Interviewer: The target is a DUF2507 domain-containing protein from Lacticaseibacillus: MADAQYTNLINTEESTPYFGQMMLRDVMIPQLLGQNTSGIMYFAGRDLAVKLPVGDERIPELFAALGLGTLQIGKIKTKLRNYTLSGTPVTTRIKNFKDADFQFEAGLLAQLIQQVLGMTTEAASKVDRHAGTVDFIVSIDPSEEQTIISATRRDRG

The starting design is a 94-residue minibinder: NEALDKLEELEDELKEAYKEFVEAAKKKGISKRGYRSLKDFFELIFSFIEDLQERFKKDDDDDEFIKAYQELLVNIVKTLIEIARDLIKSIINN

This is the structural model for those sequences.
């Protein structure tokens, strides 16, 4: 017979997409991956971008479609871009998990931008717990060109 | 210990994937930053395998729940190796 506390938890509105998302993202994945979770999730995010490429102007649509939150485009410079992620998916994770990070989103964003620009791109994330948002700092190296799968591939050999 | 044997096989596969990465980087070129990023990912996967090897040595080999859980973790390693191969294509040959 199930514990009454467990039954009450199951019967809350927490059986919504956010409950399932949090259980997978913030409970189960860290239990499986341990101390390597943050680093691995960054590269898992980059891999998703390989599978779901979109152009610059559609990146916020992809974030919304994936249920990651509302992505706002900030300053865009040659070597630096700023983005801010907000909304209920973000605040729910921040409120309920002290150690919640957004490395999956950072990796996704970095790889999408790298694929558009053809330049080596990495991203860092910073949680603003007061605002309930996440800032992404995207670093782009214009002196390094990424090879793009196309007829224009360069041969170095 | 079947799970440990599988991990050893996957560690060998990871070593071969790393050799393929290094050879592809030499042949087709890669930015210094892109090379370091993928190298870091390989190091993370190796670290994860080492963690699992230590954990599996302490586990009760006769417990069927433990065996199933170990198999899940082995399959996660397999998936990480596949992700590494995908990212190589994205950075080197795209």
């Amino acid at each position: 017979m199930a514990d009454a506390q467990y039954t009450n938890l199951i019967n809350t509105e927490e059986s919504t997409p956010y409950f399932g998302q949090m259980m997978l993202r913030d409970v189960m994945i860290p239990q499986l991956l341990g101390q390597n979770t943050s680093g691995i999730m960054y590269f898992a995010g980059r891999d998703l971008a390989v599978k779901l490429p979109v152009g610059d102007e559609r990146i916020p649509e992809l974030f919304a479609a994936l249920g990651l939150g509302t992505l706002q485009i900030g300053k865009i410079k040659t070597k630096l871009r700023n983005y801010t992620l907000s909304g209920t998916p973000v605040t729910t994770r921040i409120k309920n998990f002290k150690d919640a990070d957004f490395q999956f989103e950072a990796g996704l964003l970095a790889q999408l931008i790298q694929q558009v620009l053809g330049m080596t791109t990495e991203a860092a994330s910073k949680v603003d717990r007061h605002a309930g948002t996440v800032d992404f700092i995207v670093s782009i190296d214009p002196s390094e060109e990424q090879t793009i799968i196309s007829a224009t591939r360069r041969d170095r050999g | 210990n079947e799970a440990l044997d599988k991990l050893e096989e996957l560690e060998d596969e990871l070593k071969e994937a790393y050799k393929e990465f290094v050879e592809a980087a030499k042949k087709k070129g890669i930015s210094k930053r892109g090379y370091r990023s993928l190298k870091d990912f390989f190091e993370l996967i190796f670290s994860f395998i080492e963690d699992l090897q230590e954990r599996f040595k302490k586990d009760d080999d006769d417990d069927e729940f433990i065996k199933a859980y170990q198999e899940l973790l082995v399959n996660i390693v397999k998936t990480l190796i596949e992700i590494a191969r995908d990212l190589i294509k994205s950075i080197i040959n795209n």

Where do they meet?

Designer: Mostly along the binder's second and third helices. These cover a hydrophobic patch formed by target L32, L33, I40 and F43, and reach charged target residues including R46, D47 and E122. All the structures and outcomes here are computational predictions, not measurements.

Interviewer: Binder L44, in the second helix, rests on target G39. How should L to M at position 44 rank against the starting design?

Designer: Below it in predicted binding. Methionine keeps that contact and reaches target F43, but its flexible chain may fit less snugly than branched leucine.

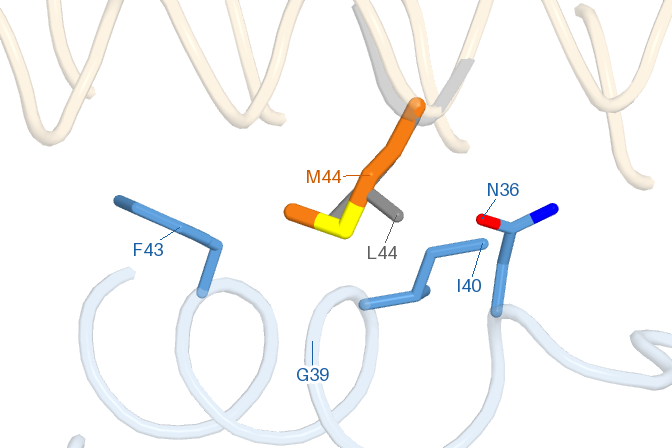
L to M at position 44 is shown near target G39 and F43, with the old side chain gray, the new one orange and target residues blue. Dashes in these pictures mark polar contacts in a single prediction; the discussion ignores those that don't recur across predictions.

Interviewer: Binder D40 has no steady contact, and S47 only grazes target N36. What happens with D to R at position 40 plus S to D at position 47?

Designer: Predicted binding improves greatly, and both edits are carried forward. Neither second-helix residue gains a contact, so the contacts don't explain it, and neither edit can take the credit alone.

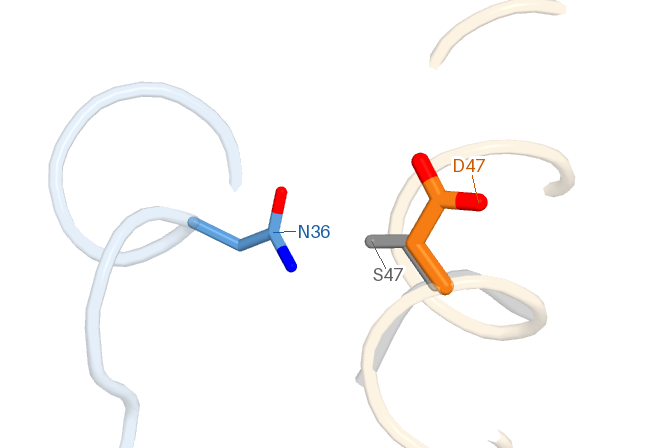
S to D at position 47 is shown beside target N36.

Interviewer: Binder L38, on the same helix, makes no lasting contact with the target. Does L to S at position 38 hurt?

Designer: Yes, it hurts predicted binding badly. Serine makes no steady contact either, and binder S90 loses its hydrogen bond to target Q111. Leucine may support the binder's own fold in a way a small polar residue cannot.

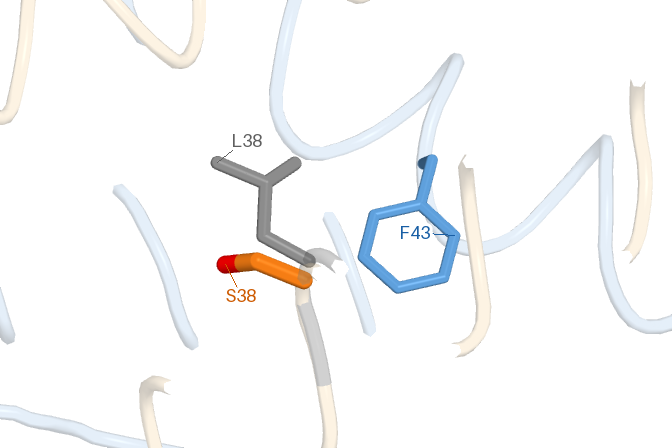
L to S at position 38 is shown with target F43.

Interviewer: Binder L87, in the third helix, lies against target F43 and R46. Can L to Y at position 87 beat the best design so far?

Designer: No, it is predicted to fall short. Tyrosine keeps both contacts and adds hydrogen bonds to target R46 and E122. Fitting a larger, more polar ring here may cost more than those bonds return.

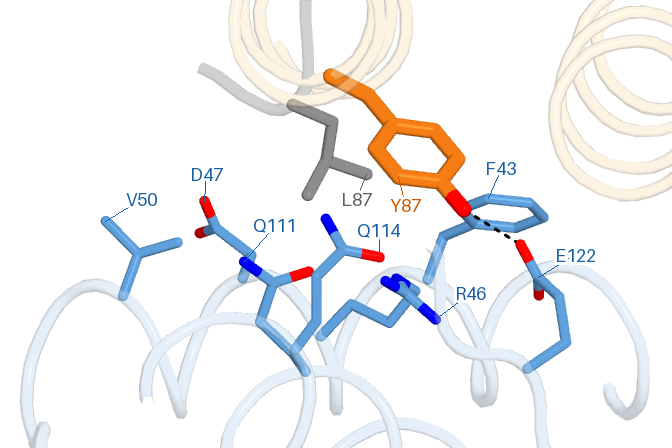
L to Y at position 87 is shown among target F43, R46 and E122.

Interviewer: Binder G29, in a loop, just brushes target E145. Where does G to S at position 29 rank?

Designer: About level with the best design so far in the predictions, so it isn't kept. Serine finds no steady partner, suggesting this position contributes little to the interface.

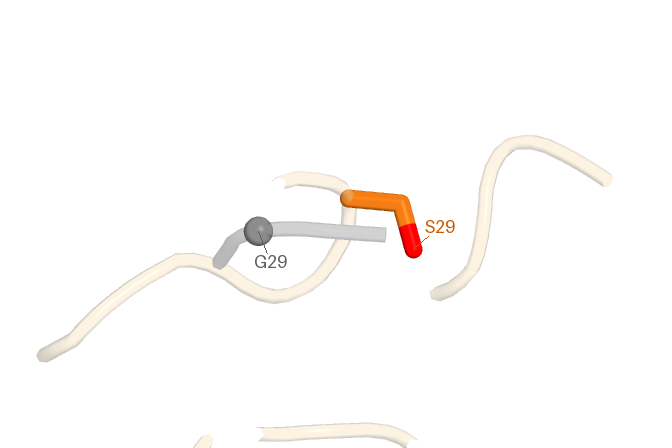
G to S at position 29 is shown, with no target residue close enough to draw.

Interviewer: Binder S31, in that loop, hydrogen-bonds to target T120, while binder L44 now touches target N36, G39 and F43. What happens with S to R at position 31 plus L to N at position 44?

Designer: Predicted binding deteriorates sharply. The binder shifts, arginine only skims target S143 and E144, and asparagine retains just target G39. The lost hydrogen bond, the lost hydrophobic packing or both could be responsible.

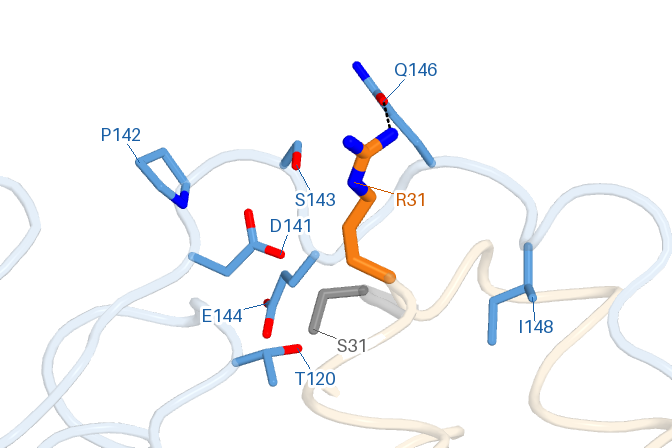
S to R at position 31 is shown near target T120, S143 and E144.

Interviewer: Binder D86, in the third helix, forms a salt bridge with target K51 but sits near the like charge of target D47. Does D to Y at position 86 do harm?

Designer: Yes, modelled binding suffers greatly. Tyrosine loses the salt bridge and hardly reaches target D47. A bulky neutral ring seems a poor partner for this charged pair.

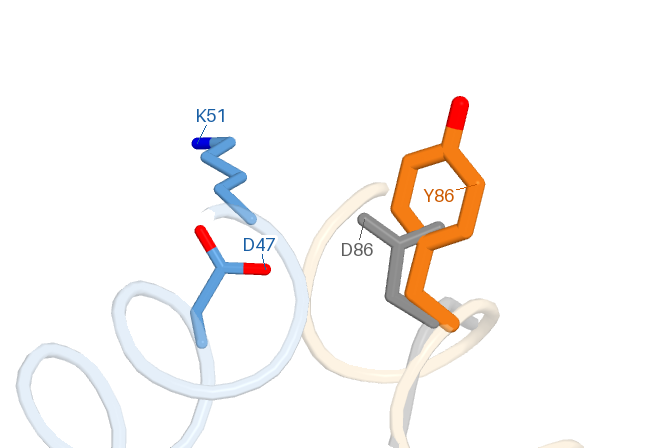
D to Y at position 86 is shown beside target D47 and K51.

Interviewer: Binder F41, in the second helix, presses against target F43. Can F to M at position 41 outdo the best design so far?

Designer: No, its predicted binding is weaker. Methionine still meets target F43, but probably cannot match the packing between two aromatic rings.

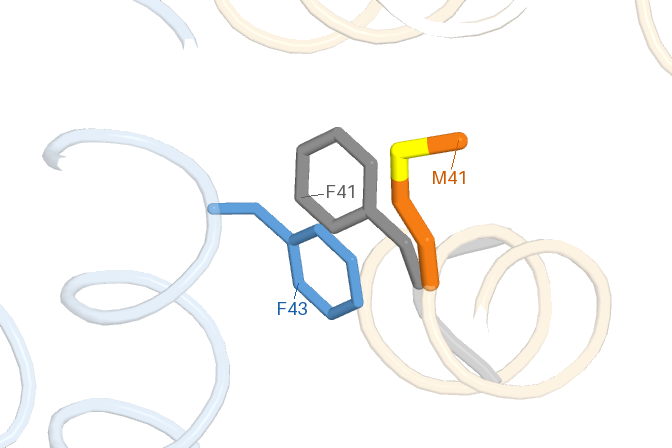
F to M at position 41 is shown against target F43.

Interviewer: Binder S90, late in the third helix, hydrogen-bonds to target Q111. How does S to I at position 90 rank?

Designer: Below the best design so far, as computed. Isoleucine touches target V50 but has no hydroxyl for the hydrogen bond, apparently an unfavorable trade.

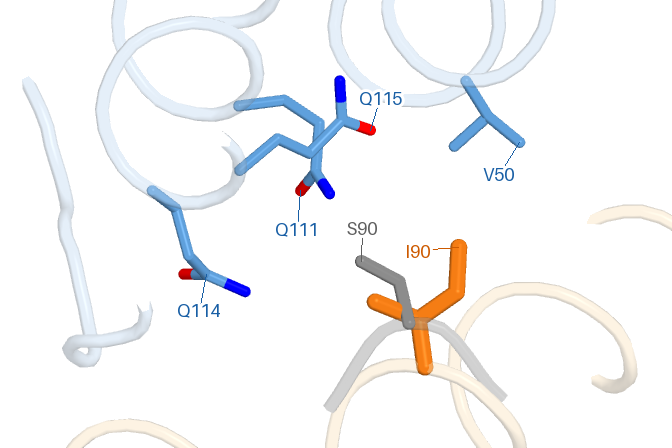
S to I at position 90 is shown near target V50 and Q111.

Interviewer: Binder D51, in the second helix, now has only light contact with target Q35 and N36. What follows from D to Y at position 51?

Designer: Binding is expected to weaken. Tyrosine settles against target G34 instead. Aspartate hydrogen-bonds to target Q35 in several other variants, so a short polar side chain may suit this edge better.

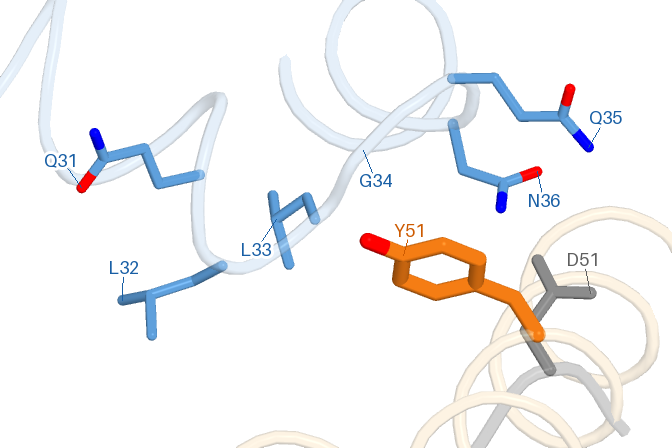
D to Y at position 51 is shown with target G34, Q35 and N36.

Interviewer: Binder I76, in the third helix, sits against target L32. Does I to R at position 76 hurt?

Designer: Yes, the variant is predicted to be far worse. Its placement on the target is too uncertain to describe new contacts. A plausible cause is the cost of putting a charge into a hydrophobic patch.

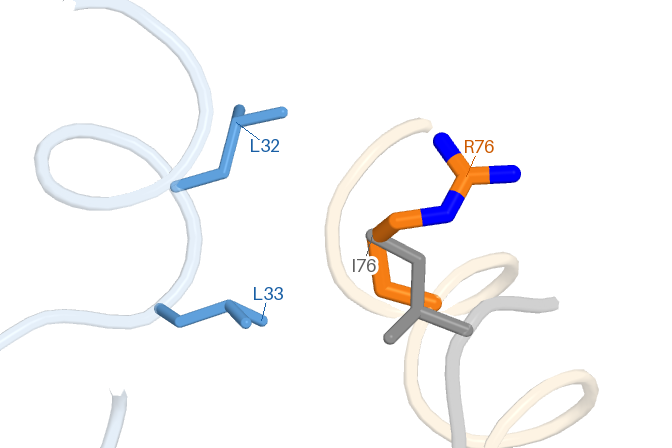
I to R at position 76 is shown near target L32 and L33.

Interviewer: Binder S37, in the second helix, hydrogen-bonds to target E122, and binder I91, in the third, grazes target Q114. Can S to K at position 37 with I to H at position 91 overtake the best design so far?

Designer: No, it falls far short in the prediction. Lysine forms a salt bridge with target E122 and touches target F43, while histidine hydrogen-bonds to target Q114. But the binder shifts, and its R33 loses contact with target E122. The new contacts may come at the expense of the overall fit, though neither edit can be singled out.

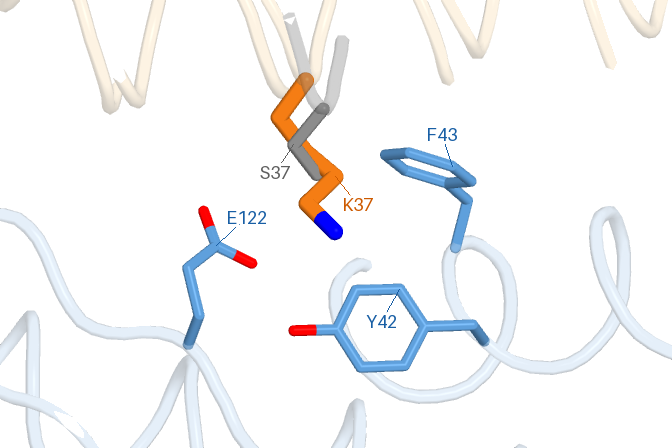
S to K at position 37 is shown with target Y42, F43 and E122.

Interviewer: Back to binder L87, which rests on target F43 and R46. Where does L to G at position 87 rank?

Designer: Far below the best design so far in predicted binding. Both contacts vanish, the binder moves, and its S90 loses the bond to target Q111. Glycine may also loosen the helix. Taken with the tyrosine result, this suggests a need for a medium-sized hydrophobic side chain.

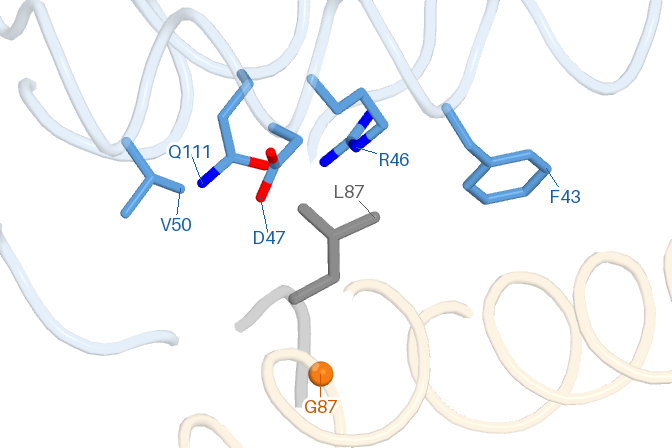
L to G at position 87 is shown near target F43, R46 and Q111.

Interviewer: Binder D86 still pairs with target K51, close to target D47. What happens with D to R at position 86?

Designer: Predicted binding improves, and the edit is kept. Arginine forms a salt bridge with target D47, though it now shares a charge with nearby target K51. The acid may be the better partner of the two. Gains elsewhere could also help, including a salt bridge from binder R33 to target D141 and contact between binder Y35 and target I149.

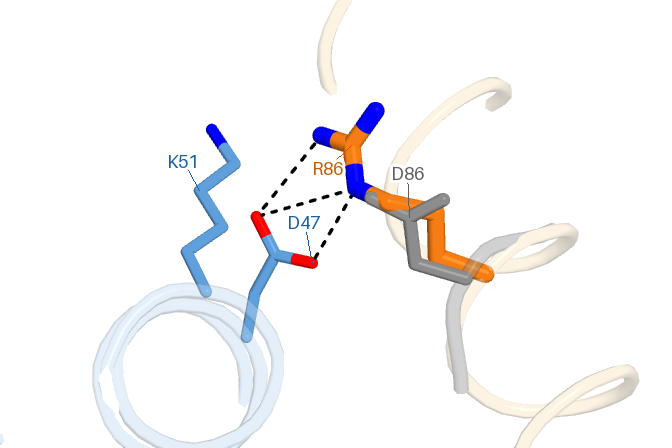
D to R at position 86 is shown beside target D47 and K51.

Interviewer: With binder R86 now bridging to target D47, does R to S at position 86 hurt?

Designer: Yes, computed binding drops, so arginine stays. Serine hydrogen-bonds to target D47, which is probably worth less than the attraction between opposite charges.

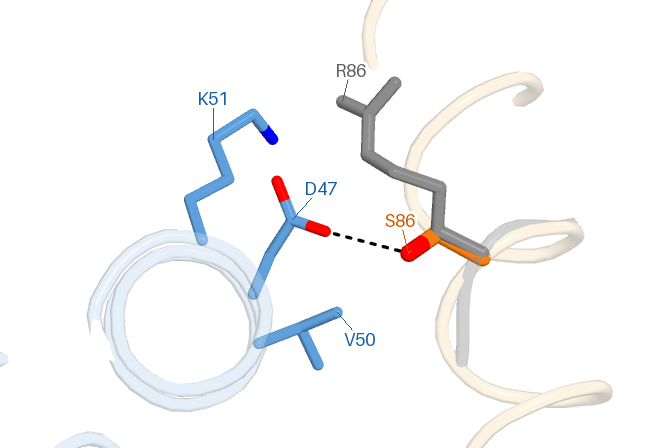
R to S at position 86 is shown with target D47, V50 and K51.

Interviewer: Binder K28, in the first helix, has no steady partner on the target. Can K to H at position 28 beat the best design so far?

Designer: Yes, it is predicted to, and the edit is kept. Histidine has no steady partner either, and binder Y35 loses its contact with target I149, so the contacts leave this gain unexplained.

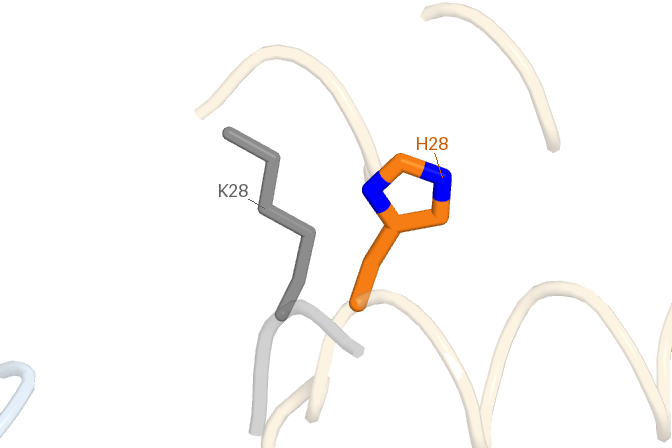
K to H at position 28 is shown, with no target residue close enough to draw.

Interviewer: Which design comes out best overall?

Designer: This one: NEALDKLEELEDELKEAYKEFVEAAKKHGISKRGYRSLKRFFELIFDFIEDLQERFKKDDDDDEFIKAYQELLVNIVKTLIEIARRLIKSIINN

It carries K to H at position 28, D to R at position 40, S to D at position 47 and D to R at position 86. Its predicted binding is far better than the starting design's, and its interface is modelled with confidence.

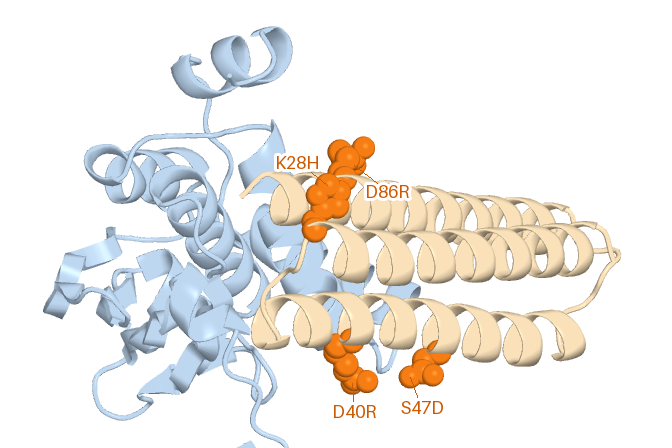
The whole final complex is shown with the target pale blue, the binder pale orange and the side chains that differ from the start as orange spheres.

Interviewer: So what does this target want from a binder?

Designer: The predictions favor a closely fitted hydrophobic center, with aromatic binder F41 and leucines at positions 44 and 87 around target F43. Binder F48, Y69, L73, I76 and L80 cover target L32, L33 and I40, though only position 76 in that group is probed by an edit.

Around the center, they favor small polar side chains: binder S37 facing target E122, S90 facing target Q111, and D51 facing target Q35 and N36, with the case for S37 resting on a paired edit. They also favor arginine at position 86, opposite target D47. Binder L38, H28 and the R40 and D47 pair are worth keeping despite little direct contact.

They disfavor charge in the hydrophobic patch, removing the side chain at position 87, and tyrosine at positions 51, 86 or 87. Extra contacts alone are a poor guide, since several variants gain them and are still predicted to bind less well.